Scientist: The target is the peptide methionine sulfoxide reductase MsrB from Pseudomonas aeruginosa: MSKIDKPLDSWREELTEEQFHICRLGGTERAFSGEYHATKTPGIYHCTCCGTALFDSDAKYDSGSGWPSYFQPVDAEAVRELDDFSHGMHRIEVRCGRCDAHLGHVFPDGPRPTGLRYCINSASLKLVPRES

The starting design is a 93-residue minibinder: SRRRVIELLREFYEDFLEFFEENFGDDEDLDEDDYHRYLENLDYLLRRAFRERFGFNFDDFDDDDELSDEEFEEIAEDFERAYEQFLDRLLRR

What does the site look like?

Colleague: Every structure and change in binding here is computed, not measured. Binder helix 2 lies across the target's W67, H87, M89, H105 and F107, flanked by the target's R91 and R117. Helix 1 reaches target F32 and D62, while a binder loop meets target Y61 and D109 through R112.

Scientist: Taking that design as the template, does R89F, in helix 3, favour binding or disfavour it?

Colleague: It strongly disfavours predicted binding. Binder R89 has no stable contact with the target, yet the variant cannot be placed reliably. The contacts don't explain this, and the template stays.

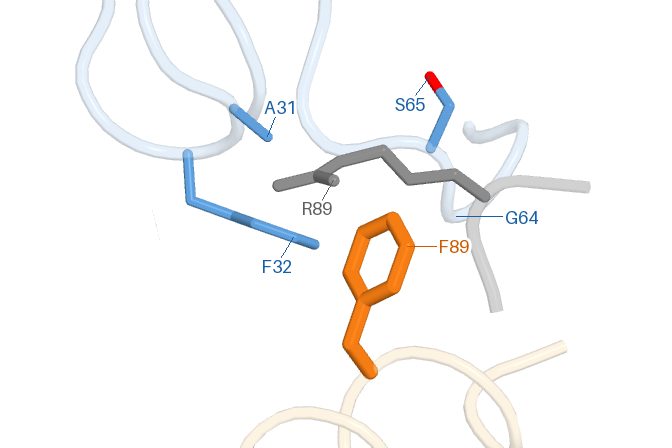
R89F, with the old binder overlaid on the new pose: old side chain gray, new orange, and target A31, F32, G64 and S65 blue. Here and below, any dashes link polar atoms that lie close in one sampled model; only those that persist from model to model count as bonds in the text.

Scientist: Comment on I6V in helix 1, D34E in helix 2 and D59W in the loop, together.

Colleague: They are predicted to disfavour binding heavily and are dropped. Binder position 6 still grazes target G64, and E34 keeps the hydrogen bond to target H87. W59 rests against target Y61 and P111 but loses aspartate's hydrogen bond to Y61, while binder R2 and R47 also lose contacts. The bulky ring may unsettle this region, though the round doesn't isolate it.

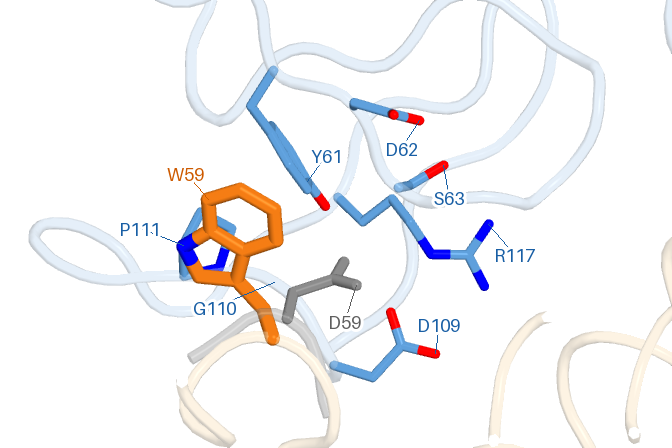
D59W beside target Y61, S63, D109 and P111.

Scientist: Evaluate I6Q alone: better binder, worse binder, or equivalent?

Colleague: Equivalent, as modelled. Where isoleucine only brushes target G64, glutamine sits against it and hydrogen-bonds to its backbone. The added contact brings no clear gain, so the template keeps I6.

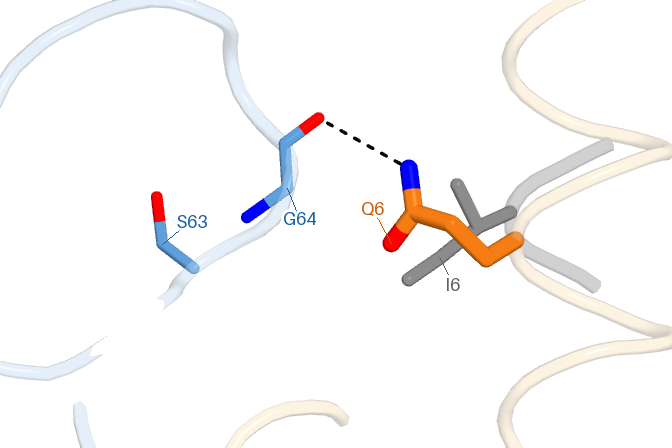
I6Q beside target S63 and G64.

Scientist: Does R37N, in helix 2, reduce affinity?

Colleague: No, it raises predicted affinity. Binder R37 bonds to the backbone of target G26 and pairs with target D84, but lies near the target's positive R91. Asparagine gives up both links, stays against target H87 and hydrogen-bonds to R91. Trading repulsion for a hydrogen bond plausibly accounts for the gain. N37 enters the template.

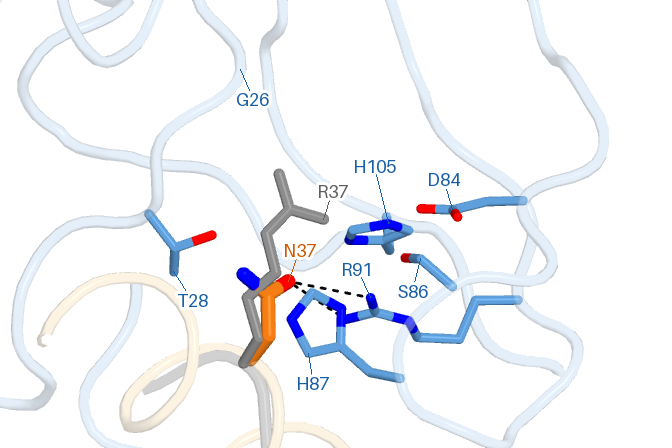
R37N among target G26, D84, H87 and R91.

Scientist: Does the design bind better with R47Y in helix 2 and F58L in the loop?

Colleague: No, it is expected to bind worse. Y47 retains arginine's hydrogen bond to the backbone of target S63 but no longer packs against that residue, and L58 loses phenylalanine's faint touch there. Binder D43 also loses its salt bridge to target R117, which may outweigh new contacts elsewhere. Neither replacement is kept.

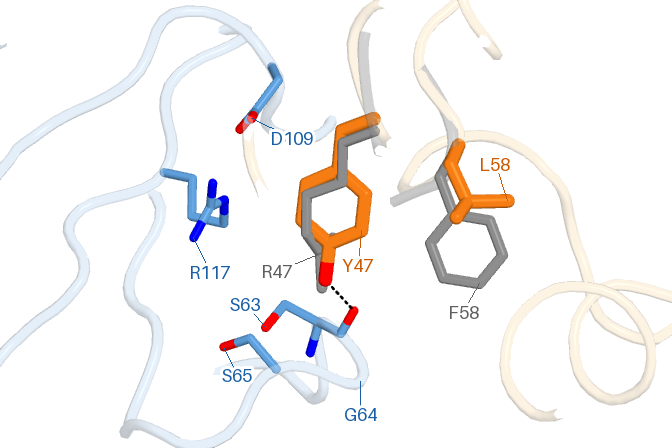
R47Y and F58L near target S63, D109 and R117.

Scientist: Do R10Y in helix 1, with E40F and N41L in helix 2, favour binding or disfavour it?

Colleague: They sharply disfavour it in the prediction. Y10 adds a hydrogen bond to target G64. F40 remains among target W67, H105 and F107, but loses glutamate's bonds to target R91 and H105. L41 still touches target M89, without asparagine's hydrogen bonds to target H87 and R91. Stripping so many polar links at once may be the cost, or the ring may fit poorly. The template stands.

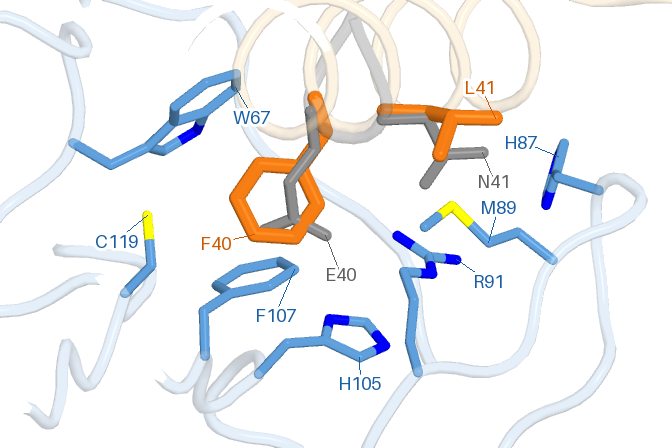
E40F and N41L among target W67, M89, R91, H105 and F107.

Scientist: Comment on R47T with the loop replacement D60F.

Colleague: The pair greatly disfavours computed binding and is discarded. In the template, R47 and D60 hydrogen-bond to the target backbone at S63 and R112, respectively. Threonine may be too short, and phenylalanine's side chain cannot make such a bond, but there is no trustworthy pose to check.

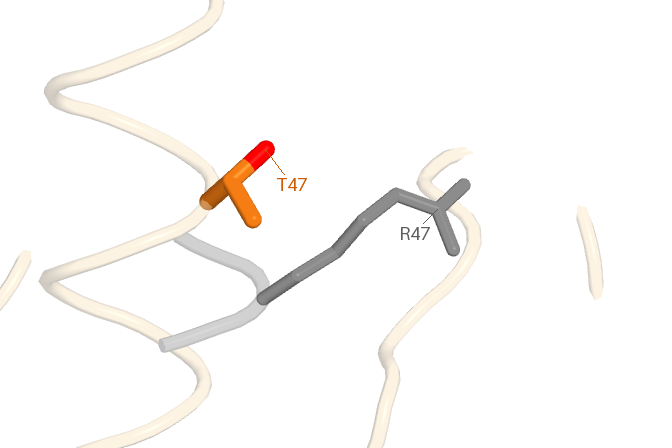
R47T, with the old binder overlaid on the new pose.

Scientist: Evaluate N37D: better, worse, or equivalent?

Colleague: A far worse binder, by prediction. Binder N37 hydrogen-bonds to target R91, so an acid looks reasonable, yet no dependable complex emerges. The contacts offer no explanation, and N37 stays.

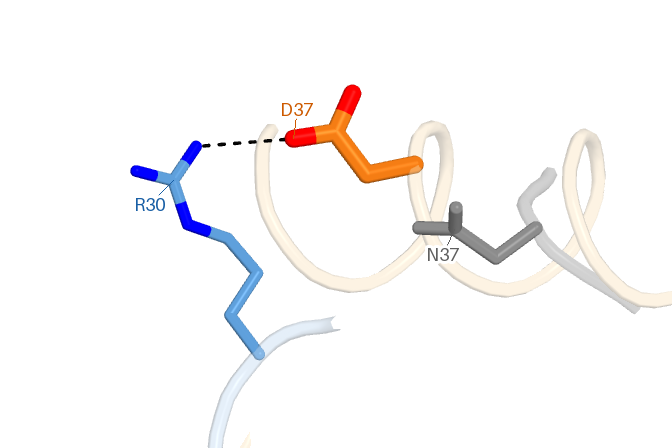
N37D with target R30, the old binder overlaid on the new pose.

Scientist: Does L9M, in helix 1, reduce affinity?

Colleague: Yes, predicted affinity falls steeply. Binder L9 makes no lasting target contact, and the variant's placement is uncertain. An effect on the binder's own packing is only a guess. Leucine is retained.

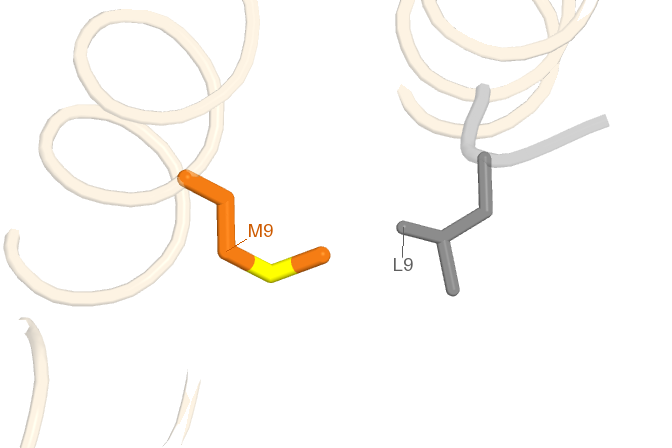
L9M, with the old binder overlaid on the new pose.

Scientist: Does it bind better with D34N and E40Y, both in helix 2?

Colleague: No, modelled binding is much worse. The template's D34 hydrogen-bonds to target H87, and its E40 engages target R91 and H105. Tyrosine might crowd that space, but without a reliable pose or separate variants, neither replacement can be blamed. Both are dropped.

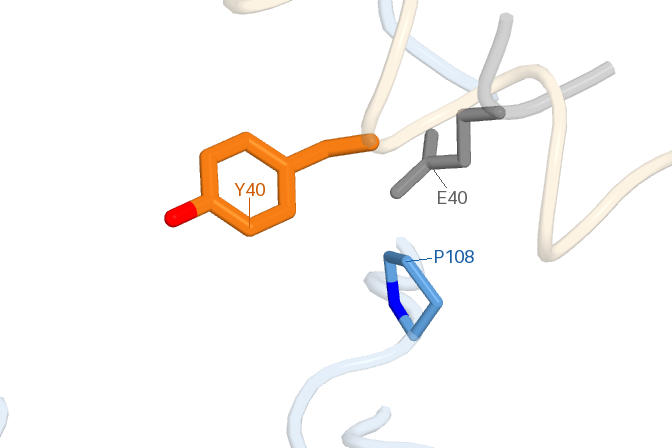
E40Y with target P108, the old binder overlaid on the new pose.

Scientist: Does R10E favour binding or disfavour it?

Colleague: Neither, the prediction suggests. Binder R10 leans on target F32, whereas glutamate finds no regular partner, so that contact seems dispensable. The template keeps R10.

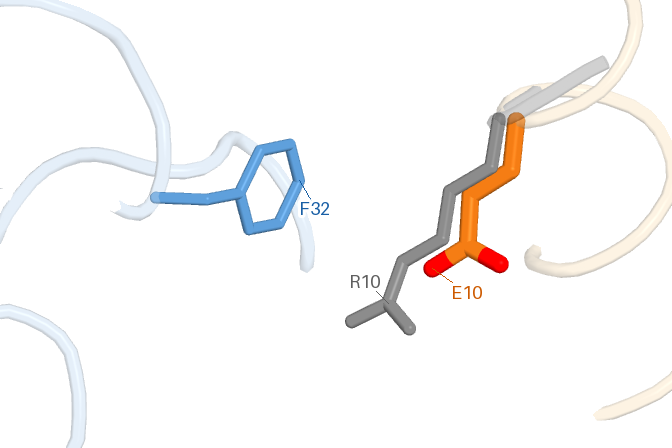
R10E beside target F32.

Scientist: Comment on I6M combined with H36N and N37D in helix 2.

Colleague: Together they favour predicted binding. M6 settles against target G64, which isoleucine only skims. N36 gives up histidine's packing with target R30 but hydrogen-bonds to the backbone of target T28. D37 also bonds to T28 and turns the hydrogen bond with target R91 into a salt bridge. Since N37D alone fares so badly, its value apparently depends on one or both companions. All three join the template.

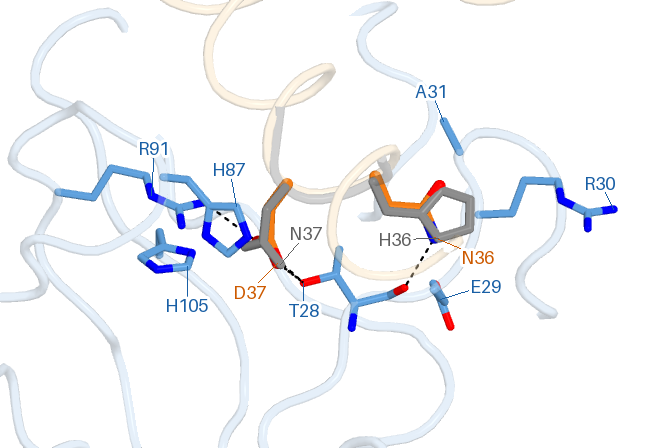
H36N and N37D among target T28, E29, R30, H87 and R91.

Scientist: Evaluate D33L and L39Y in helix 2, plus D59I.

Colleague: About equivalent in computed binding. L33 and I59 stay against target H21 and Y61, respectively, but lose the aspartates' hydrogen bonds to them. Y39 keeps leucine's contact with target W67 and adds target A31, while binder R2 loses its bonds to the target backbone. Gains and losses may cancel, and the template is unchanged.

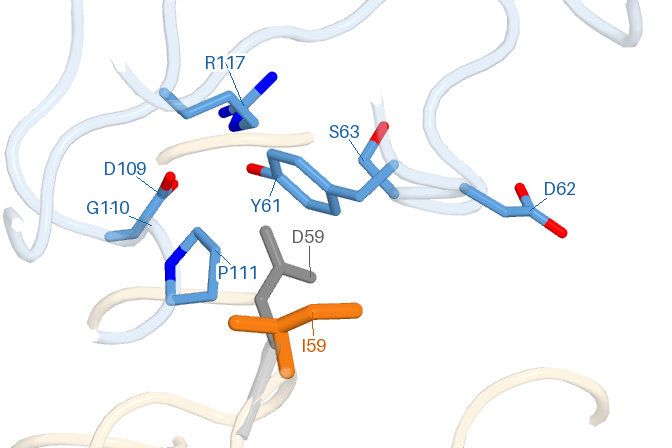
D59I near target Y61, S63, G110 and P111.

Scientist: Do E40M and E52R, both in helix 2, reduce affinity?

Colleague: No, they are predicted to raise it. M40 gives up glutamate's salt bridge to target R91 and hydrogen bond to target H105, but still nestles among target W67, H105, F107 and C119. A flexible, nonpolar chain plausibly suits this aromatic pocket, especially with binder D37 already pairing with R91. Binder position 52 has no persistent target contact before or after, though its charge reversal could contribute. Both are carried forward.

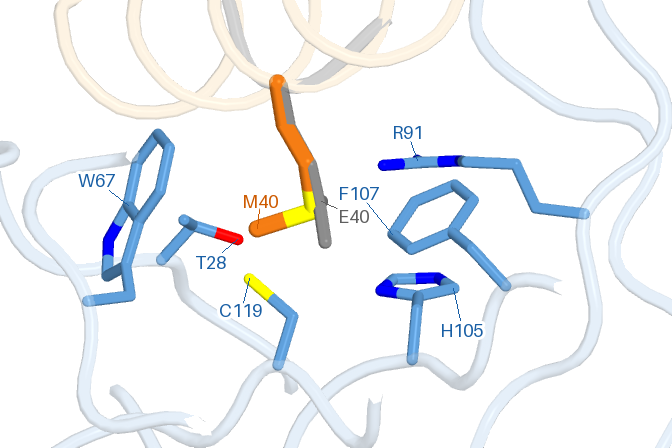
E40M among target W67, R91, H105, F107 and C119.

Scientist: Does it bind better with R10Y and, in helix 2, Y44F?

Colleague: No, predicted binding is about the same. Y10 keeps the contact with target F32 and adds a hydrogen bond to the backbone of target G64. F44 loses tyrosine's contact with target D109 but still covers target M89, F107 and P108, suggesting the ring matters more than the hydroxyl. Neither is adopted.

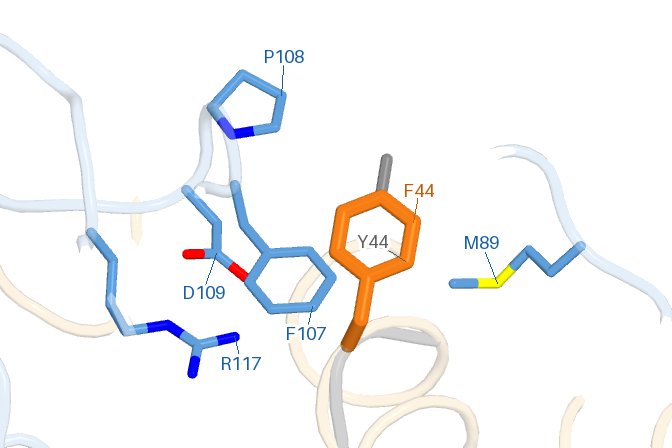
Y44F beside target M89, F107, P108 and D109.

Scientist: Which design is best overall?

Colleague: The one carrying I6M, H36N, R37D, E40M and E52R. It has a confidently modelled interface and is predicted to bind far better than the start: SRRRVMELLREFYEDFLEFFEENFGDDEDLDEDDYNDYLMNLDYLLRRAFRRRFGFNFDDFDDDDELSDEEFEEIAEDFERAYEQFLDRLLRR

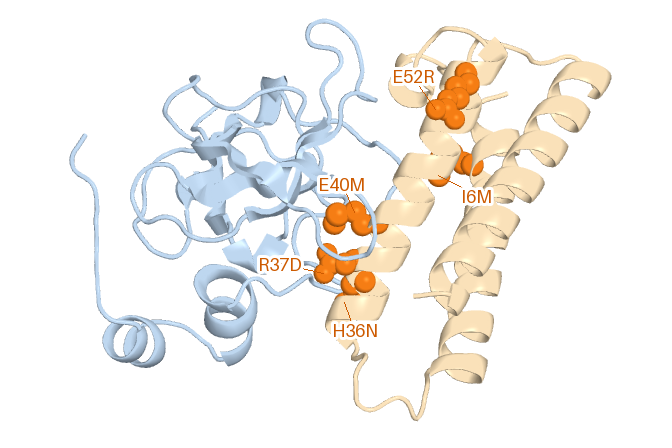
The final complex, target pale blue and binder pale orange, with side chains that differ from the start as orange spheres.

Scientist: So what does this target want from a binder?

Colleague: The predictions favour an interface carried by helix 2, with a nonpolar centre: methionine at 40 in the target's aromatic pocket, L39 against target W67, and a ring at 44 over target M89 and F107. Around it they favour short polar side chains. Position 37, facing target R91, does better with asparagine than arginine, and takes aspartate when M6 and N36 accompany it. The best design also keeps N41 bonded to target H87 and R91, D43 paired with target R117, R47 reaching target S63, and D59 and D60 holding target Y61 and R112.

The predictions disfavour combinations with aromatic rings at 40, tryptophan at 59 or replacements of R47, though none of these is isolated. Binder position 10 is tolerant, but L9M and R89F are best avoided, even though neither original residue holds the target.